# Mutations in a minibinder against Listeria ribosome hibernation promotion factor

The target was ribosome hibernation promotion factor from Listeria monocytogenes serotype 1/2a.

Target sequence: MLKYNIRGENIEVTEPIRDYVEKKIDKLERYFTETPDANVHVNLKVYSDKNAKVEVTIPLPNLVLRAEETSGDLYASIDLIVDKLERQIRKHKTKVNRKFRDKGAERDYFAYSDVNGSTPPEENEGDFDLEIVRTKQFSLKPMDSEEAVLQMNLLGHSFYVYTDAETNGTNIVYSRKDGKYGLIETN

Starting binder: GRAALEAEEAYLIAMVSLVSSIIQGASNFLRRLNNGEVKGLSEDEVQDEIETIADILQQLLEARDRLLDELDAVQRALQ

Predicted starting complex, target first:
Amino acid sequence: MLKYNIRGENIEVTEPIRDYVEKKIDKLERYFTETPDANVHVNLKVYSDKNAKVEVTIPLPNLVLRAEETSGDLYASIDLIVDKLERQIRKHKTKVNRKFRDKGAERDYFAYSDVNGSTPPEENEGDFDLEIVRTKQFSLKPMDSEEAVLQMNLLGHSFYVYTDAETNGTNIVYSRKDGKYGLIETN
Amino acid sequence: GRAALEAEEAYLIAMVSLVSSIIQGASNFLRRLNNGEVKGLSEDEVQDEIETIADILQQLLEARDRLLDELDAVQRALQ
């Protein structure tokens, strides 16, 4: 069951807007064998220039679906978001099918199907993924979190992965929206 | 040469391990945020963090997929 958490910034989330968002995103259910219990986080924001941003985040156990779109029409932005989320689902299904045939035993919420047709590659996003790995946002050099924040800021990154000098664990520091810093520790 | 490919393989294996470890940590934090298990944040702050962590996690997952593709190519070249 999809559970919606819809918030507005400089816009009231009226019943028509809520109904439109839910109706459009509910169409993604057709990609599931069984609709998971998943939270759908929606942020609607209107700027002073009358542009509207729609941001949707759906955390799943093995995948996060996330898209944002800004345009001069809130409803058009919602439609484009659904298209982007569908592309992410199809891209994920293609990858799972290959891993499953290679003895990858990961369970997925999406229905397995014989995807005989190729999904066209999404060419516009691949370069940024390579840039993250190649731009040294990851460091095996031990450091503490204070140094990691300094490196993140010096390099102009919004997050930074490092090895903690005290624990030898791998950590992320990141910039929060409120101007503070966050820390994610791993074991 | 072969020595360069073996060095690249070792680097890629280390990077996949590093990225996988942090993906697990980010995924656990996102799950806690999503389930209301993180205390001391307002409802808006939780939503902001969900968006921020989800963006980071999506980038990490795509980076790992790329590293795995590179590793596979290097391993095939070493056969």

All structures and binding effects here were predicted by a model, and experiments might show otherwise.

## 1. I50K

In the starting binder, the first template, Ile50 on helix 2 lay against target His41. With I50K, the mutant came out far behind in the prediction.

Lys50 formed a salt bridge with target Glu55, but the binder moved, and helix 1 lost contacts with target Phe138, Leu140 and Val161. The new ion pair probably could not repay the cost of putting a charge where a hydrophobic side chain had fitted.

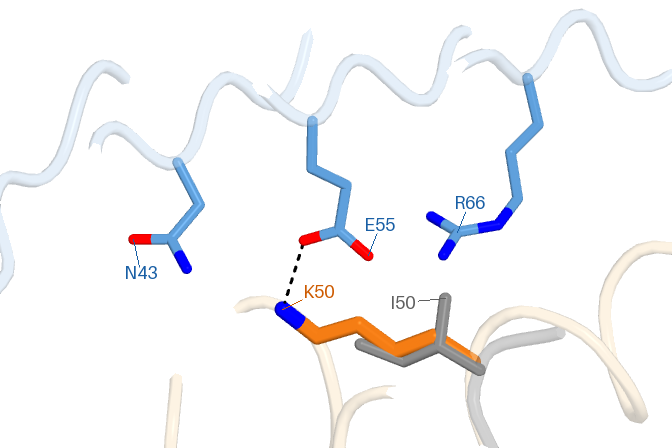
I50K with the old binder laid onto the new pose, showing the old side chain in gray, the new one in orange, and target Asn43, Glu55 and Arg66 in blue. In every panel, a dashed line is a polar contact in that particular model; the text counts only contacts that most of the models share.

## 2. D48E

D48E lengthened a helix 2 aspartate that made a salt bridge with target Arg7 and touched Lys177. This mutant was expected to be a weaker binder than the template.

Glu48 still touched Lys177, but the salt bridge was gone, as was a backbone hydrogen bond between binder Asp44 and Arg7. Since the charge was unchanged, the shorter side chain seemed to place its carboxylate better.

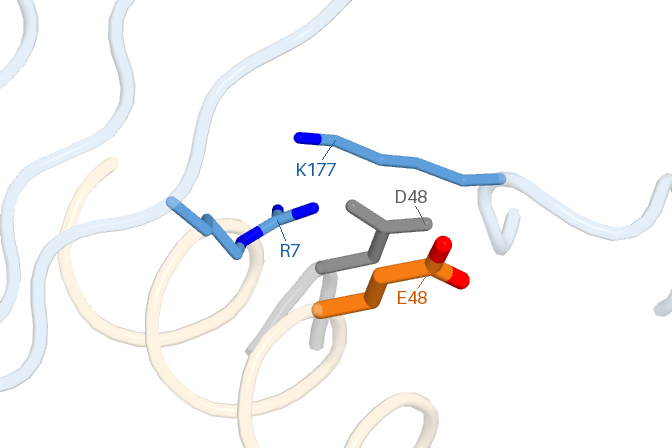
D48E beside target Arg7 and Lys177.

## 3. D65H

Farther along helix 2, Asp65 paired with Lys95 on a target helix. D65H left the design less likely to bind, by the model.

The binder settled differently, with His65 hydrogen bonding to target Asn97 and touching Tyr112, while binder Leu18 lost much of its packing. A mostly neutral histidine is a poor partner for lysine, and the lost salt bridge may have helped hold the binder in register.

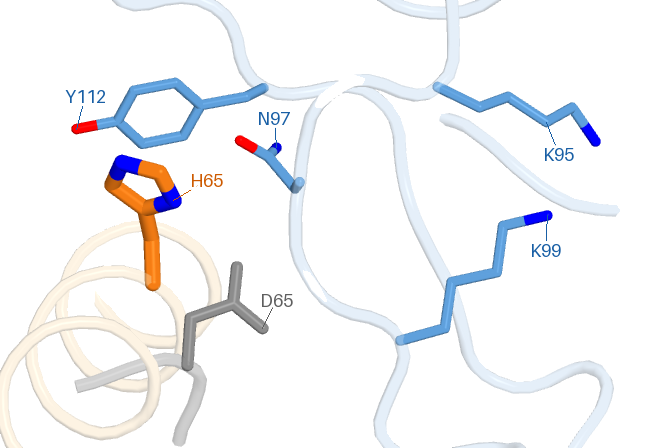
D65H with target Lys95, Asn97, Lys99 and Tyr112.

## 4. I56W

Ile56, midway along helix 2, rested against Phe159 and Tyr174 on the target's strands. I56W put a much larger side chain there, and the mutant fell behind the template in the prediction.

Trp56 kept both partners and also reached target Ile172 and Ile184. However, the binder was displaced, and its Leu18 left target Phe138, Leu140 and Val161. The indole was probably too bulky to fit without disturbing the surrounding interface.

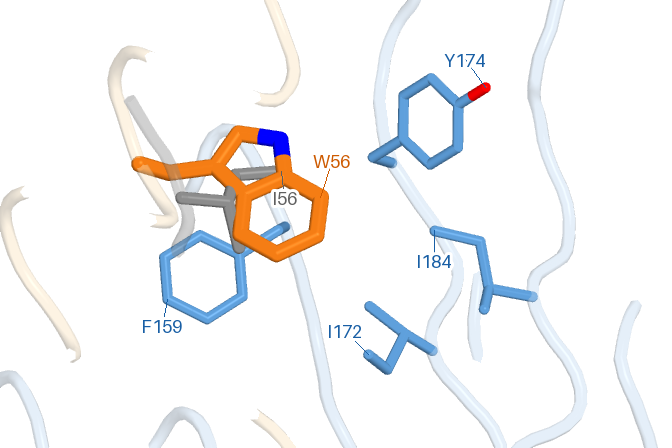
I56W among target Phe159, Ile172, Tyr174 and Ile184.

## 5. E51S and L68E

This mutant combined E51S and L68E on helix 2. Glu51 had formed salt bridges with target Arg7 and Lys177 but sat near the like charge of target Glu55, while Leu68 had no consistent partner. The pair came out ahead in the prediction, and the mutant became the template.

Ser51 hydrogen bonded to target Glu55, Arg66 and Lys177, whereas Glu68 only grazed target Lys99. Trading repulsion for hydrogen bonds at position 51 was a plausible explanation, though neither mutation was tested alone.

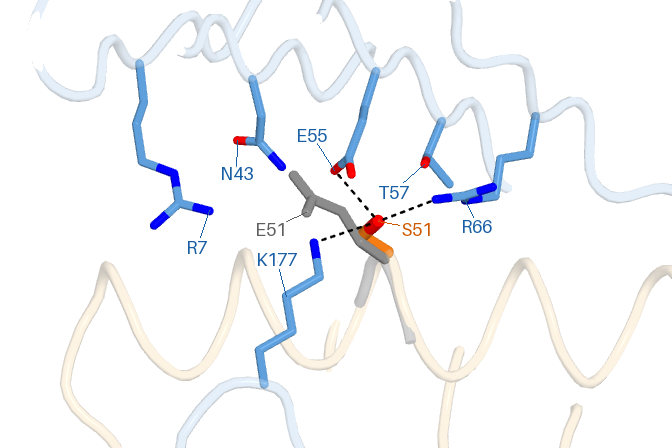
E51S surrounded by target Arg7, Glu55, Arg66 and Lys177.

## 6. A26E and I50H

Ala26 on helix 1 lightly brushed target Ile172 and Ile184, and binder Ile50 lay against target His41 and Thr57. Together, A26E and I50H made the design far less likely to bind, by the model.

The binder could not be placed reliably, so its contacts offered no explanation. A carboxylate beside two isoleucines could have been costly, and so could losing Ile50, as I50K had suggested. The two effects could not be separated.

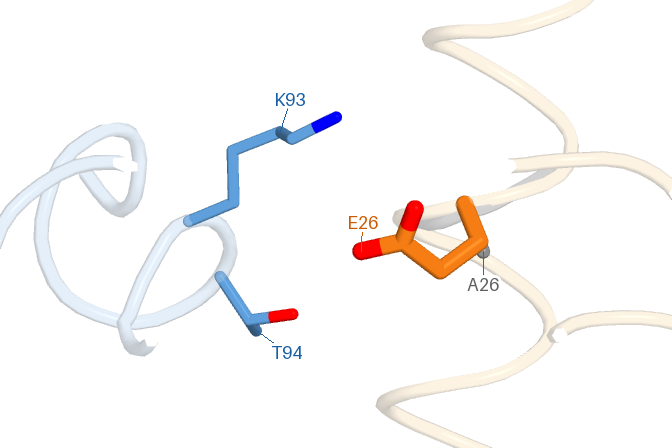
A26E with the old binder laid onto the new pose, shown with target Lys93 and Thr94.

## 7. M15V and E49L

M15V shortened a helix 1 residue that touched target Phe138. On helix 2, E49L replaced a glutamate that hydrogen bonded to target Tyr174 and paired with Arg176. The prediction put this mutant about level with the template, and it was not carried forward.

Val15 only skimmed target Val133, and Leu49 stayed against Tyr174 without the polar bonds. Binder Ile53 gained contact with target Ile184, so new packing may have offset the losses.

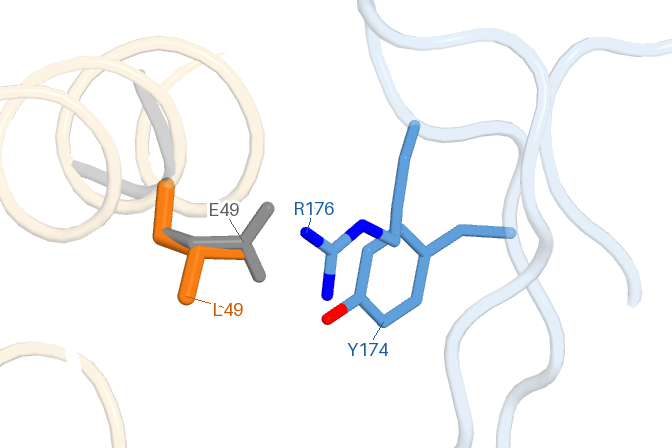
E49L next to target Tyr174 and Arg176.

## 8. F29Y

F29Y added a hydroxyl to a helix 1 ring that leaned on target Ile184. The mutant was expected to bind about as well as the template, which was retained.

Tyr29 kept the same contact. Elsewhere, helix 1 gained contacts with target Phe110 and lost others with Thr170 and Val64. Either aromatic ring apparently served here.

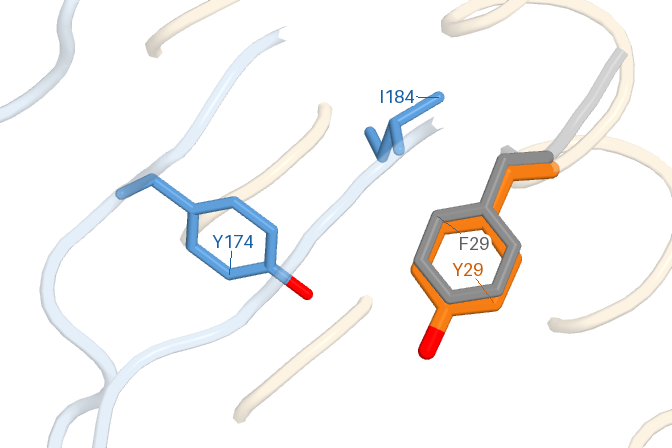
F29Y near target Tyr174 and Ile184.

## 9. Q59I

Gln59 on helix 2 touched target Ile132. After Q59I, the design was about as likely to bind as before, by the model, and the template kept its glutamine.

Ile59 lay against target Phe159, a reasonable hydrophobic match. Any benefit may have been cancelled by losses elsewhere, including the salt bridge from binder Glu70 to target Arg134.

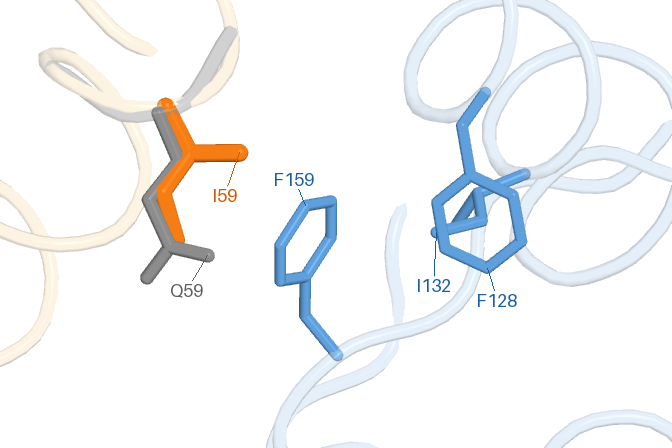
Q59I with target Phe128, Ile132 and Phe159.

## 10. E49Y

E49Y put an aromatic ring in place of the helix 2 glutamate that bonded to target Tyr174 and Arg176. The expected result was a weaker binder.

Tyr49 kept only the packing against Tyr174, and the binder slid, costing helix 1 contacts with target Phe138 and Thr170. Leucine had given up the same polar bonds without a net penalty, albeit alongside M15V, so the ring's bulk was the likelier problem.

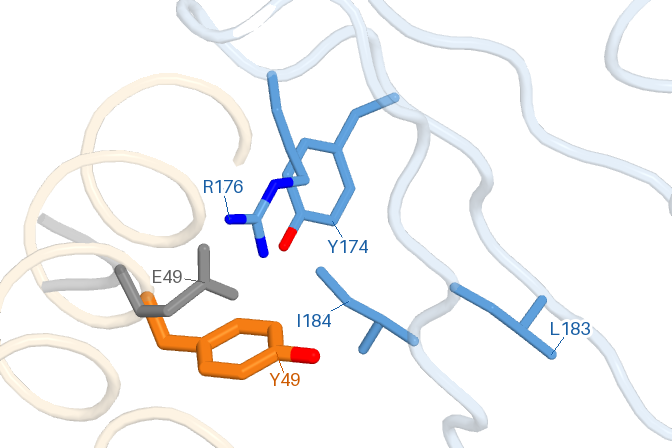
E49Y among target Tyr174, Arg176, Leu183 and Ile184.

## 11. E45Y

Near the start of helix 2, Glu45 formed a salt bridge with target Arg176 but also lay close to target Asp178. E45Y came out neither ahead nor behind in the prediction and was not kept.

Tyr45 rested against Arg176 and hydrogen bonded to it. Removing the charge took away both an attraction and a repulsion, which probably made for an even trade.

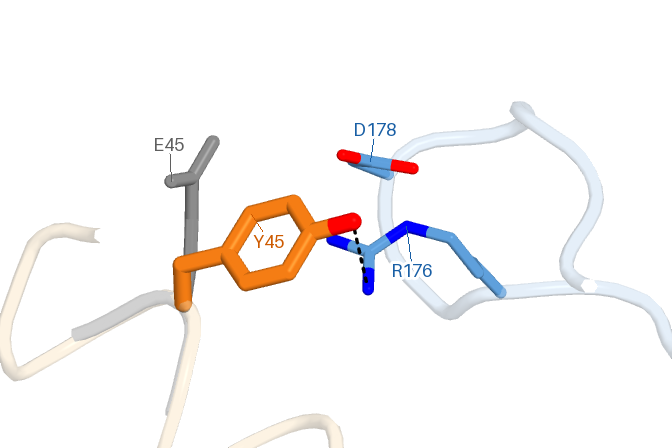
E45Y beside target Arg176 and Asp178.

## 12. N34D

Asn34, late in helix 1, hydrogen bonded to target Asn39 and His41 and touched Pro59. N34D, which added a charge with little change in shape, made the design more likely to bind, by the model. This mutant became the template.

Asp34 preserved those interactions and also sat snugly against Asn39. The contacts differed too little to settle the reason, but a carboxylate may have accepted the hydrogen bonds more strongly than the amide, particularly if His41 carried some positive charge.

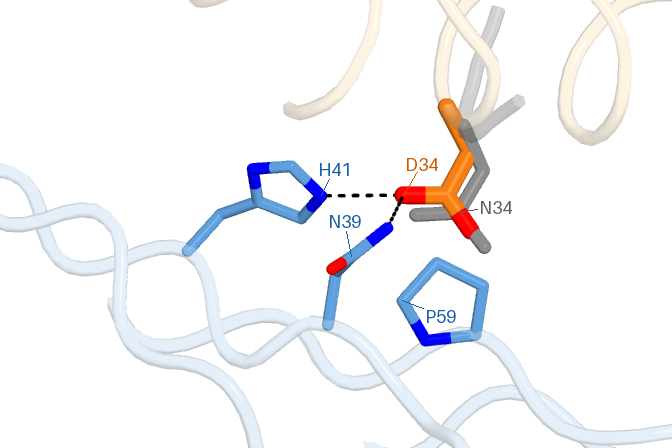
N34D with target Asn39, His41 and Pro59.

## 13. I56L

I56L changed the branching of the helix 2 side chain that met target Phe159 and Tyr174. Predicted binding was essentially unchanged, so Ile56 stayed.

Leu56 held on to Phe159 and exchanged Tyr174 for target Ile172. Taken with I56W, this suggested that the site tolerated a change of shape more readily than a large increase in size.

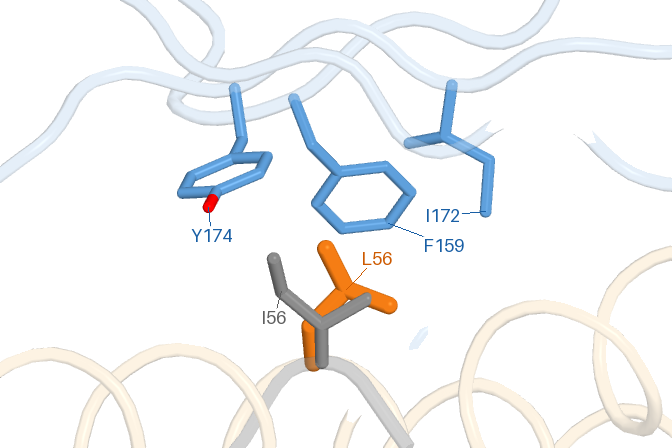
I56L near target Phe159, Ile172 and Tyr174.

## 14. I22A

Ile22 on helix 1 contacted target Phe138, Val161, Thr170 and Ile172. I22A trimmed it to a methyl group. The mutant was expected to be a stronger binder and replaced the template.

Ala22 still touched Val161 and Ile172. Meanwhile, binder Tyr11 and Ala14 gained contact with target Leu140, and binder Met15 with Phe138. The smaller residue probably let helix 1 lie closer along this hydrophobic surface.

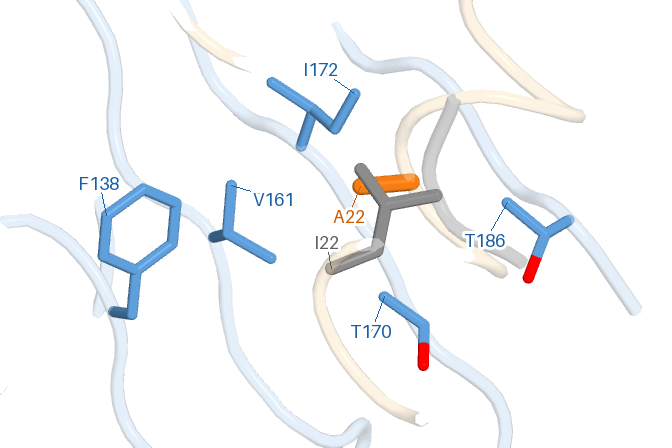
I22A with target Phe138, Val161, Thr170 and Ile172.

## The final design

The best design carried I22A, N34D, E51S and L68E, and came out far ahead of the starting binder in the prediction.

Final binder: GRAALEAEEAYLIAMVSLVSSAIQGASNFLRRLDNGEVKGLSEDEVQDEISTIADILQQLLEARDRLEDELDAVQRALQ

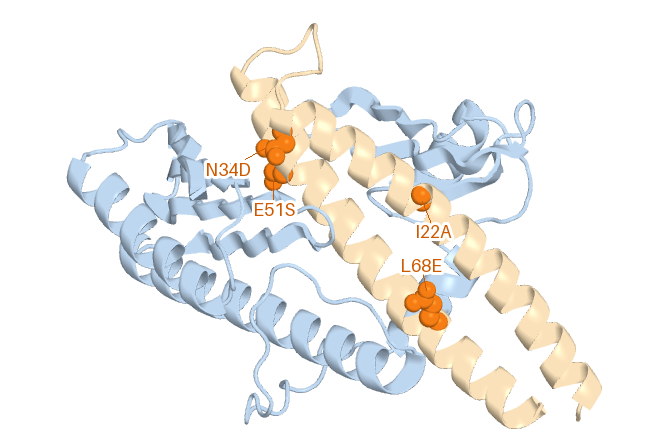
The final complex, with the target in pale blue, the binder in pale orange and the side chains that differ from the start as orange spheres.

## What the predictions favored

The predictions favored a closely fitted hydrophobic surface. Binder Met15, Leu18, Val19, Phe29, Ile56 and Leu60 covered a target patch that included Phe138, Leu140, Phe159, Tyr174 and Ile184. Size mattered here: position 22 did better with alanine, position 56 suited a medium aliphatic residue, and position 29 accepted phenylalanine or tyrosine. On a separate patch, position 50 did best with isoleucine against target His41 and Thr57.

Among the polar contacts, the model preferred aspartate at binder position 34 for target Asn39 and His41, at 48 for Arg7, and at 65 for Lys95. A small, neutral hydrogen bonding residue seemed to suit position 51 beside target Glu55, although serine was only tested with L68E. Positions 45 and 59 each tolerated the one substitution tried.

The changes to avoid were lysine at 50, large rings at 49 or 56, a longer acid at 48 and histidine at 65. Several of these made new contacts while pulling helix 1 off its hydrophobic partners, and the predictions favored side chains that let both helices stay seated.